# Tuning a nanobody against a MerR-type helix-turn-helix protein

The target is an HTH merR-type domain-containing protein from Lewinellaceae: MAKELTKDDLKLYYSIGEVSELLGINATKIRYWDKEFTHLKPNKNSRGDRRFTKENIKQLRQIDNLLNHRKFTIEGARQEIAAQKKGGSEDKDAVVSRLLRVRRRLEGML

The starting nanobody is: QVQLVESGGGLVQAEGSLRLSCLVSGDIEIIFALGWYRQAPGKQREFVARIGFYGSIEYADSVRGRFTISKDNSKKTLYLQMGSLQPEDTAVYYCRLRAFGEYWGQGTQVTVSS

A model of the two together, with the target as the first chain:
């Protein structure tokens, strides 16, 4: 039975291994996407190890969805992500984003 | 707040079948995976089966081919269909939801007798 906030509610950073476990994506692919999708910009610690925020993890899941489930090319995915950020096609992007969020909520219940 | 409620456990004869259900309720921003774990008396909790957000499925070797994990988004329910049950499958079975943290149900007892 879930009772209250978990310690993960306060966690700021995730290692690449933790991200790999959460997303089911191997670390090599995560590193590749970090290079190909420059908006990710994960922090690095003093040893040069990548540290991912929760936002970075959500972004990686979006990339996985675009590439592997919606079959975008990398360049198509970059353009889709950039369009959503700028709001330059905000009516279209806002509707698509809302539909994807609703869909994710329904699928995320399972 | 998130709640996971298992049901469907009970006593069953060896070689029998049982279906476990896990009802998910509450407001959850993001789910990475749902799964089943089990804990036999005197043992550590062990992985049984997992279904990822996009439908990828993984099983522990000890249950592969006998158990089937599935979900029904409209009913907000995770299932574990257990077939060819053996006494070593006797355990408390827990539903697990993996978000940024993890959530666990209270567990449901499965007892397999000869």
């Amino acid at each position: 039975m879930a009772k209250e906030l978990t310690k993960d509610d306060l966690k700021l950073y995730y290692s690449i291994g933790e991200v790999s476990e959460l997303l089911g994506i191997n670390a090599t692919k995560i590193r590749y996407w970090d290079k190909e999708f420059t908006h990710l910009k994960p922090n690095k610690n003093s040893r040069g190890d990548r540290r991912f925020t929760k936002e970075n993890i959500k972004q990686l899941r979006q990339i996985d969805n675009l590439l592997n489930h919606r079959k975008f090319t990398i360049e198509g995915a970059r353009q889709e992500i950039a369009a959503q950020k700028k709001g330059g096609s905000e009516d279209k992007d806002a509707v698509v984003s809302r539909l994807l969020r609703v869909r994710r909520r329904l699928e995320g219940m399972l | 707040q998130v709640q996971l409620v298992e049901s469907g456990g009970g006593l069953v004869q060896a070689e029998g079948s049982l279906r476990l259900s896990c009802l998910v309720s509450g407001d959850i921003e993001i789910i990475f995976a749902l799964g089943w774990y089990r804990q036999a008396p005197g043992k550590q909790r062990e992985f049984v089966a997992r279904i990822g957000f996009y439908g990828s499925i993984e099983y522990a070797d000890s249950v592969r081919g006998r158990f089937t994990i599935s979900k029904d988004n409209s009913k907000k329910t995770l299932y574990l269909q257990m077939g060819s049950l053996q006494p070593e499958d006797t355990a408390v079975y827990y539903c697990r939801l993996r978000a940024f943290g993890e959530y666990w149900g209270q567990g449901t007892q499965v007892t397999v007798s000869s």

Numbering runs sequentially along each chain, with no antibody scheme. All structures and effects on binding here come from computation, not experiment.

The site is largely helical, combining the target's hydrophobic Leu22, Leu23 and Ile57 with acidic Glu21 and basic Lys54, Lys58 and Arg61. In the nanobody's CDR1, Glu29 forms a salt bridge with target Lys58, Ile30 lies against target Lys58 and Arg61, and Ile31 has a backbone hydrogen bond to that arginine. Binder Phe32 covers the hydrophobic patch.

In CDR2, Phe53 and Tyr54 both lean on target Arg61. In CDR3, Arg98 pairs with target Glu21, while Phe100 sits among target Tyr14, Lys54, Ile57 and Lys58. Each mutant is compared with the baseline, meaning the best design so far.

## 1. F32Q, L34I, Y54R

With F32Q and L34I in CDR1 and Y54R in CDR2, the mutant is expected to be a much weaker binder. It has no reliable pose, so only the old contacts offer clues. Glutamine removes an aromatic ring from target Leu22, Leu23 and Ile57, and arginine brings positive charge near target Arg61. Either could hurt, as could changing binder Leu34, although it has no stable target contact.

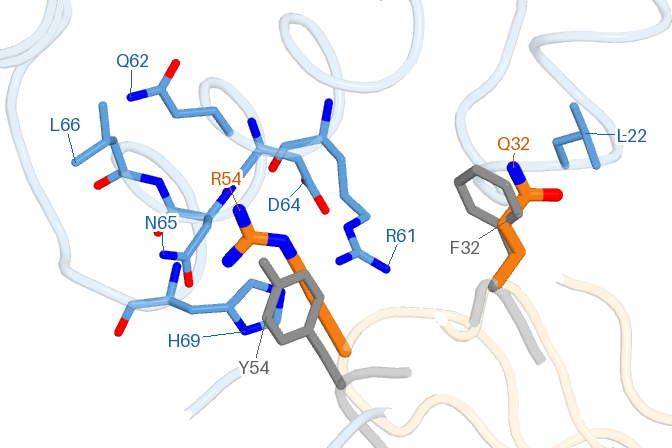
F32Q and Y54R overlaid on the baseline pose near target Leu22, Arg61 and His69, with old side chains gray, new ones orange and target residues blue. Only one of the repeated predictions is pictured each time, with dashes for its possible hydrogen bonds; the text counts only contacts that most of the models share.

## 2. I31R

The lone CDR1 replacement I31R is also expected to give a far weaker binder. Binder Ile31 makes a backbone hydrogen bond to target Arg61, which arginine could in principle retain, yet the mutant cannot be placed with confidence. A long cationic side chain may disturb the loop or sit poorly near a basic surface, but the contacts do not settle it.

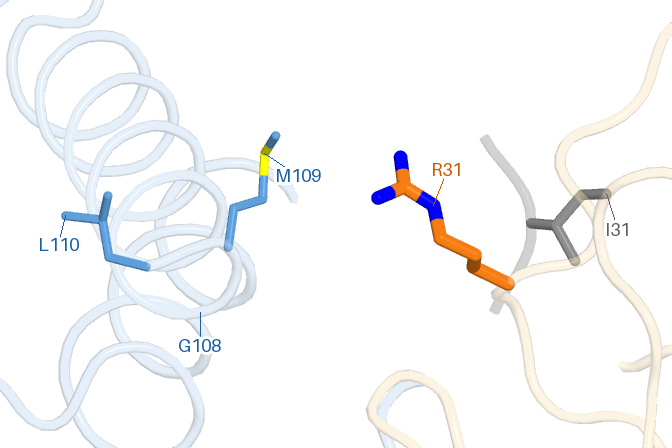
I31R, shown with target Gly108, Met109 and Leu110.

## 3. G52F

G52F in CDR2 is expected to make a stronger binder. The glycine has no lasting contact, whereas the phenylalanine rests on target Leu23 and Gly24, and the pose adjusts. A target glycine leaves its backbone accessible to a flat ring, so the gain plausibly comes from covering that surface and the adjacent leucine. G52F joins the baseline.

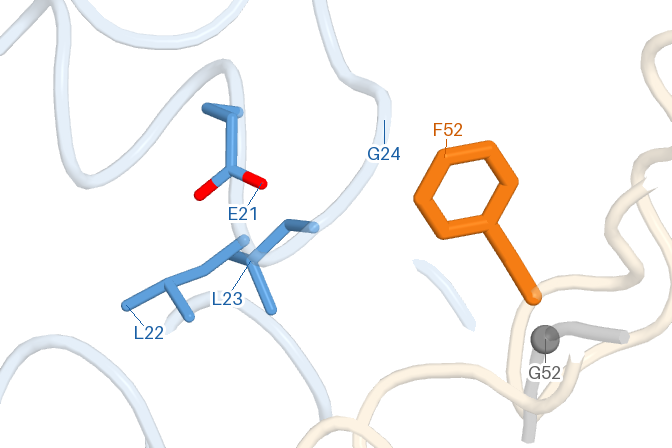
G52F beside target Glu21, Leu22, Leu23 and Gly24.

## 4. Y54F

Y54F removes a hydroxyl from CDR2, and predicted binding is essentially unchanged. Both rings lie against target Arg61, Asn65 and His69, and the backbone hydrogen bond to that histidine survives. The hydroxyl therefore seems to contribute little in this pose. The baseline keeps Tyr54.

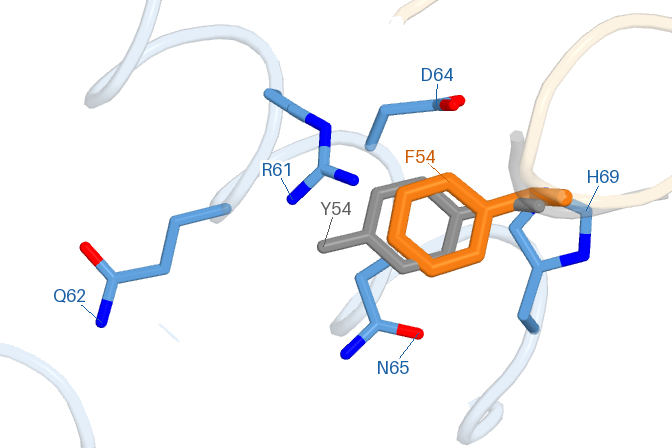
Y54F with target Arg61, Asn65 and His69.

## 5. I30E, F52K

A much weaker binder is expected from I30E in CDR1 together with F52K in CDR2. In a shifted pose, binder Glu30 gains a salt bridge to target Arg61 but gives up the isoleucine's packing against target Lys58. Binder Lys52 finds no steady partner, leaving the ring's contacts with target Leu23 and Gly24 unreplaced. The new charge pair apparently cannot repay the lost packing.

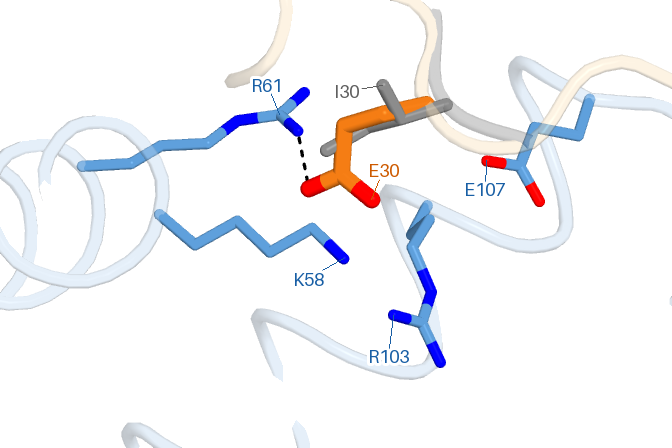
I30E near target Lys58 and Arg61, with the old binder overlaid on the new pose.

## 6. F52I, Y54T, G101A

This mutant combines F52I and Y54T in CDR2 with G101A in CDR3 and is expected to be a far weaker binder. Binder Ile52 reaches target Gly24 but not Leu23. Binder Thr54 keeps the backbone hydrogen bond to target His69 while losing the tyrosine's packing, and binder Ala101 only grazes target Thr6 and Asp8.

Binder Phe53 does pick up contacts with target Leu23 and Asp64. Even so, trading both neighbouring rings for smaller, branched side chains probably costs more than that recovers.

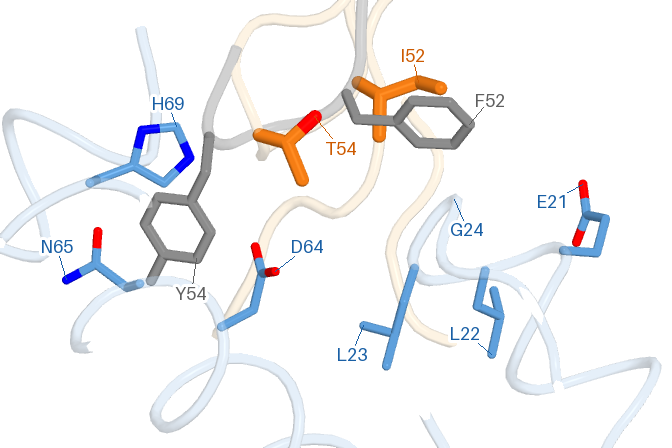
Y54T and F52I with target Leu23, Gly24, Asn65 and His69.

## 7. F32W, R98N

Pairing F32W in CDR1 with R98N in CDR3 is expected to yield a much weaker binder. No dependable pose emerges. Asparagine lacks the charge for binder Arg98's salt bridge to target Glu21, and tryptophan may be too bulky for the space by target Leu22, Leu23 and Ile57. The two effects cannot be separated here.

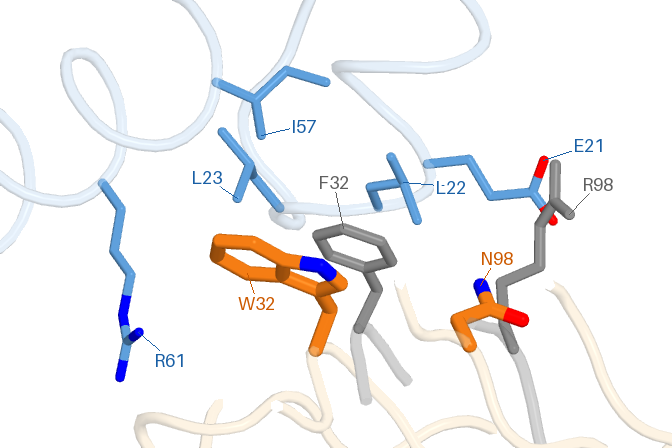
F32W and R98N with target Glu21, Leu22, Leu23, Ile57 and Arg61.

## 8. R98D, G101V

With R98D and G101V in CDR3, the nanobody is expected to be a weaker binder. Binder Asp98 loses the arginine's contacts with target Glu21 and Leu22, consistent with putting an acid near another acid. Binder Val101 packs against target Asp8.

The pose moves, separating binder Ile30 from target Lys58 and binder Phe100 from target Tyr14. Meanwhile, binder Arg50 pairs with target Glu21, and binder Ile31 and Asn73 reach target Met109 and Leu110, respectively. These new contacts may cushion the loss.

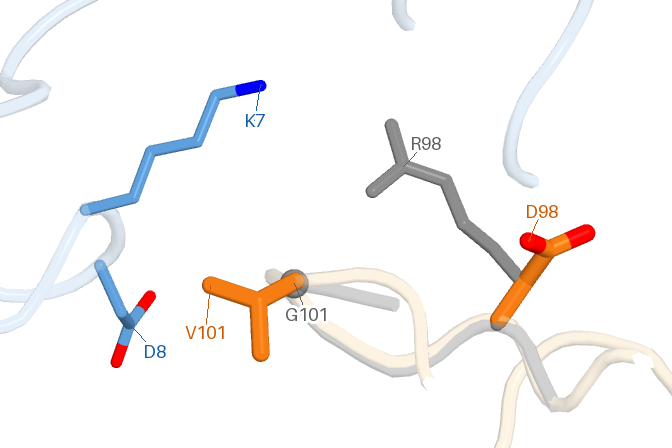
G101V and R98D with target Lys7 and Asp8, the old binder superposed on the new pose.

## 9. I31V, F100V, G101A

I31V in CDR1 plus F100V and G101A in CDR3 is expected to produce a far weaker binder. Its placement on the target is uncertain. The likeliest culprit is F100V, since valine can hardly span target Tyr14, Lys54 and Ile57 as the ring does. The smaller changes could also alter the shapes of their loops.

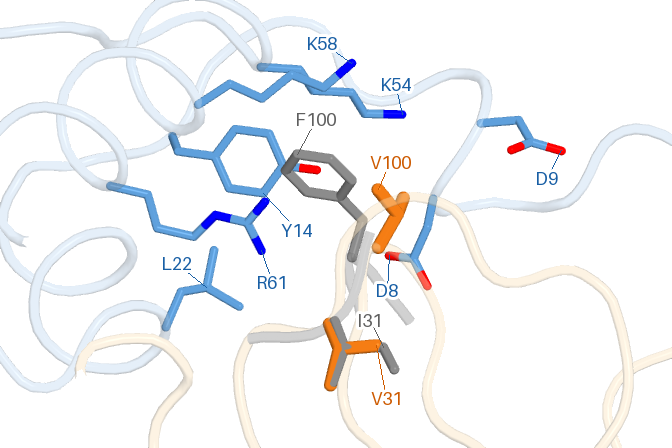
F100V and I31V overlaid on the baseline pose, with target Tyr14, Lys54, Lys58 and Arg61.

## 10. F52H, G101N

The mutant carrying F52H in CDR2 and G101N in CDR3 is expected to be a weaker binder. Binder His52 still touches target Gly24 but lets go of Leu23, perhaps because a smaller, more polar ring suits leucine less well. Binder Asn101 gains a hydrogen bond to target Thr6. However, the pose shifts and binder Arg98 loses its salt bridge to target Glu21, so the cost may extend beyond the replaced residues.

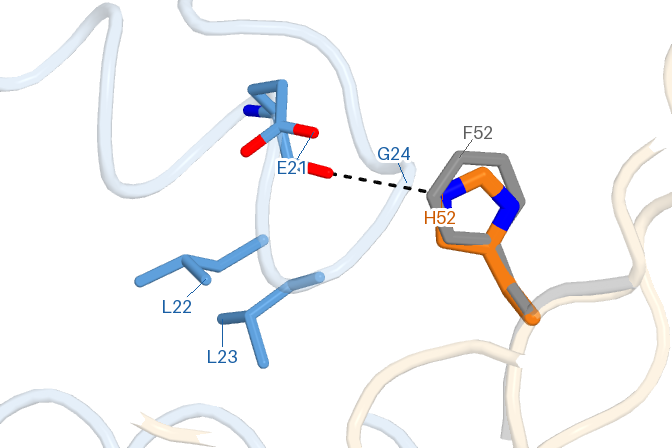
F52H by target Leu23 and Gly24, with the old binder overlaid on the new pose.

## 11. F53Y, Y54N

A stronger binder is expected from the adjacent CDR2 replacements F53Y and Y54N. Binder Tyr53 keeps the packing against target Arg61, extends it to Leu23 and Asp64, and hydrogen bonds to that aspartate. Binder Asn54 trades its predecessor's contacts with target Arg61, Asn65 and His69 for a hydrogen bond to the same Asp64.

As the pose adjusts, binder Phe52 gains target Leu22, while binder Ile30 leaves target Lys58 and binder Phe32 leaves target Arg61. Supplying donors to the carboxylate seems to outweigh the packing given up. Both replacements are carried forward and share the credit.

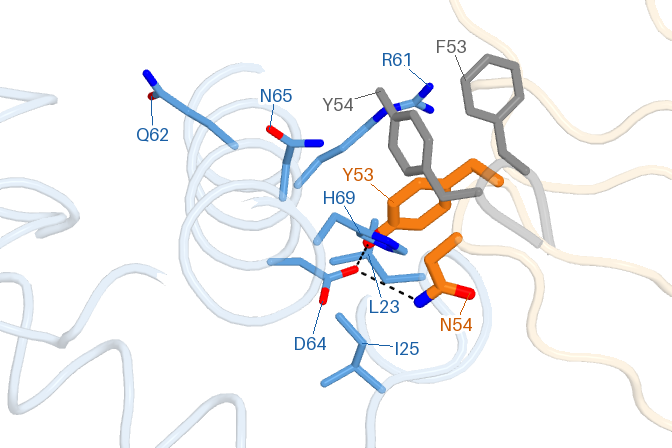
Y54N and F53Y with target Leu23, Arg61, Asp64 and His69.

## 12. F32N, L34M, E58N

Adding F32N and L34M in CDR1 and E58N in CDR2 is expected to give a stronger binder. Binder Asn32 loses the ring's contact with target Ile57, but stays against Leu22 and Leu23 and adds a hydrogen bond to Arg61. The pose shifts, and binder Ile30 regains target Lys58.

Binder Leu34 only brushes target Met109, its methionine replacement has no stable contact, and binder position 58 has none before or after. The new hydrogen bond is an attractive explanation, but indirect effects from the other replacements remain possible. All three enter the baseline.

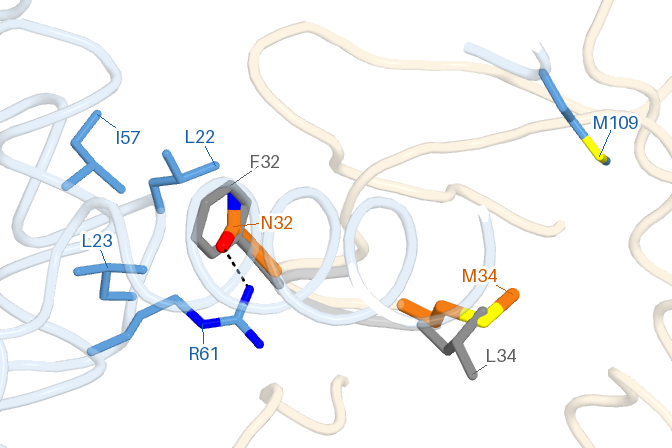
F32N and L34M with target Leu22, Leu23, Ile57, Arg61 and Met109.

## 13. I30D, R98H, G101K

With I30D in CDR1 and R98H and G101K in CDR3, the mutant is expected to be a much weaker binder. New salt bridges do form, from binder Asp30 to target Lys58 and from binder Lys101 to target Asp9. But the isoleucine's packing disappears, and binder Glu29 loses its own bridge to target Lys58.

Target Glu21, paired with binder Arg96 and Arg98 in the baseline, loses both partners, and binder His98 merely skims target Leu22. Binder Tyr53 also loses packing against target Asp64, while binder Glu102 ends up near the like-charged target Asp8. The new pairs appear to cost a better network.

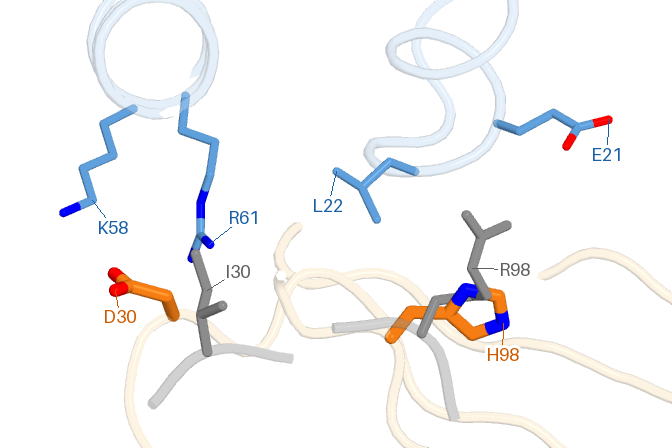
I30D and R98H with target Glu21, Leu22, Lys58 and Arg61.

## 14. F52W, Y53Q

The CDR2 pair F52W and Y53Q is expected to make a far weaker binder. There is no trustworthy pose to inspect. Tryptophan may overfill the spot where phenylalanine meets target Leu22, Leu23 and Gly24. Glutamine can donate a hydrogen bond, but probably cannot reproduce the tyrosine's packing against target Leu23, Arg61 and Asp64.

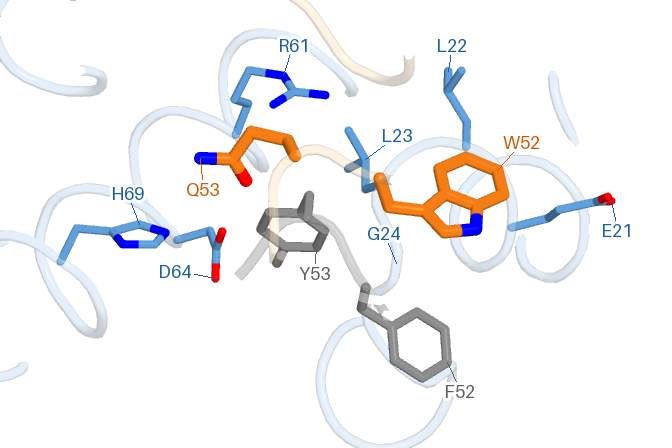
Y53Q and F52W with target Leu22, Leu23, Gly24, Arg61 and Asp64.

## 15. Y53L, R96D, F100L

Combining Y53L in CDR2 with R96D and F100L in CDR3 is expected to leave a much weaker binder. The complex is not confidently modelled, and each replacement threatens an existing contact. Binder Leu53 has no hydroxyl for target Asp64, binder Asp96 reverses the charge facing target Glu21, and binder Leu100 offers less surface to target Tyr14 and the nearby helix.

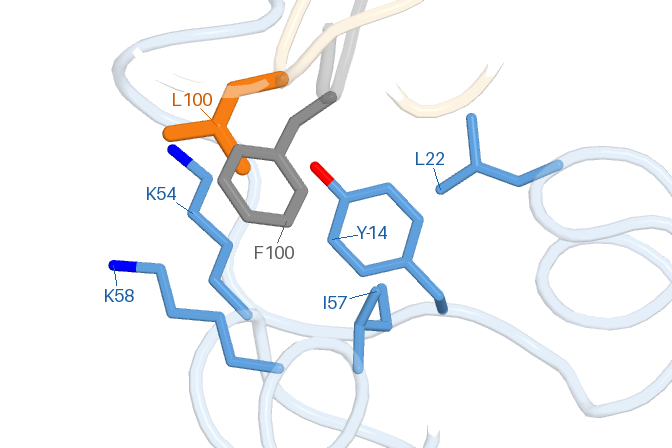
F100L overlaid on the baseline pose among target Tyr14, Lys54, Ile57 and Lys58.

## 16. R96Q, G101Y

R96Q and G101Y, both in CDR3, are expected to give a far weaker binder. Neutral Gln96 on the binder loses the salt bridge to target Glu21. Binder Tyr101 rests against target Asp8, which glycine hardly reaches, but binder Phe100 comes away from target Tyr14. The lost charge pair, a loop distorted by replacing glycine, or both could explain the drop.

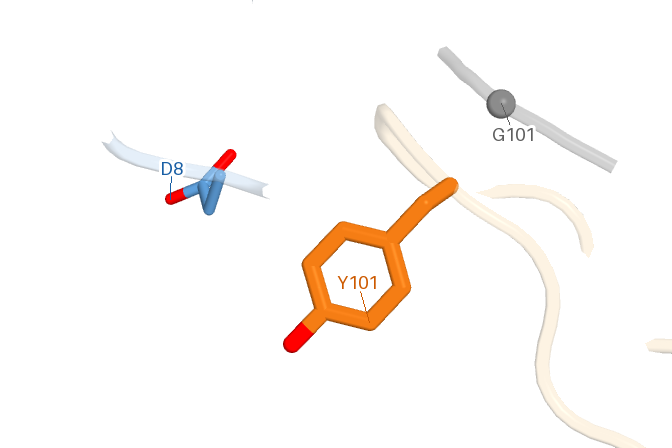
G101Y next to target Asp8.

## 17. I31L, Y53N, R98L

A much weaker binder is expected when I31L, Y53N and R98L change all three CDRs together. No convincing pose is found. Binder Asn53 lacks the ring that lies against target Leu23 and Arg61, and binder Leu98 cannot form a salt bridge with target Glu21. Whether I31L disturbs the backbone hydrogen bond to target Arg61 is unknown.

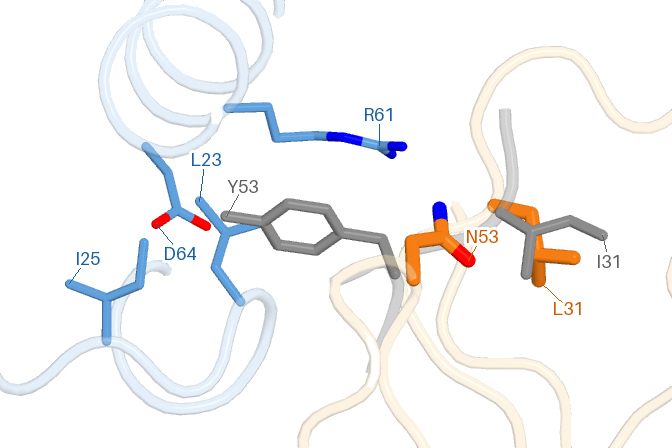
Y53N and I31L overlaid on the baseline pose, with target Leu23, Ile25, Arg61 and Asp64.

## The resulting design and what the target favors

The best design is mutant 12, which carries F32N, L34M, G52F, F53Y, Y54N and E58N. It is expected to be a much stronger binder than the starting nanobody, and its interface is predicted with confidence.

Its sequence is: QVQLVESGGGLVQAEGSLRLSCLVSGDIEIINAMGWYRQAPGKQREFVARIFYNGSINYADSVRGRFTISKDNSKKTLYLQMGSLQPEDTAVYYCRLRAFGEYWGQGTQVTVSS

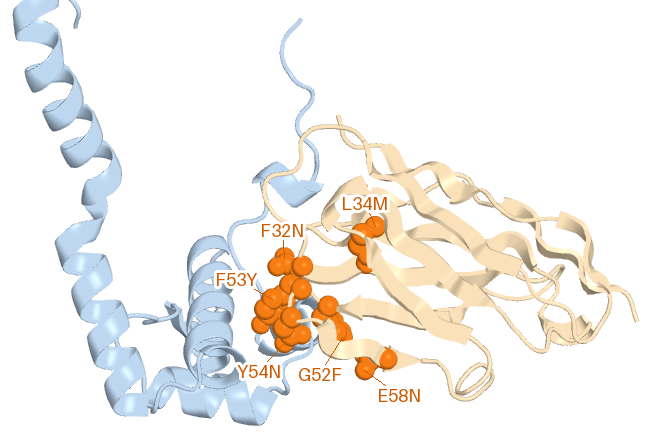
The whole final complex, with the target pale blue, the binder pale orange and side chains that differ from the start as orange spheres.

The predictions favor a binder that covers target Leu22, Leu23 and Gly24 while pairing with the surrounding charges. Phenylalanine at binder position 52 has the clearest support, because its gain appears in isolation. Beside it, the favored combination is Tyr53 and Asn54, which supply a ring and hydrogen bonds for target Asp64.

In CDR1, the favored arrangement has acidic Glu29 facing target Lys58, hydrophobic Ile30 along target Lys58 and Arg61, and Ile31 and compact, polar Asn32 hydrogen bonding to that arginine, Ile31 through the backbone. In CDR3, it has Arg96 and Arg98 for target Glu21, aromatic Phe100 by target Tyr14 and Ile57, and glycine at binder position 101.

The predictions argue against arginine at binder position 31. Less directly, since these replacements come in groups, they disfavor acids at 30, tryptophan at 32 or 52, losing the ring at 53 or 100, and removing either CDR3 arginine. A new salt bridge or hydrogen bond is worth keeping only when it outweighs the contacts it displaces.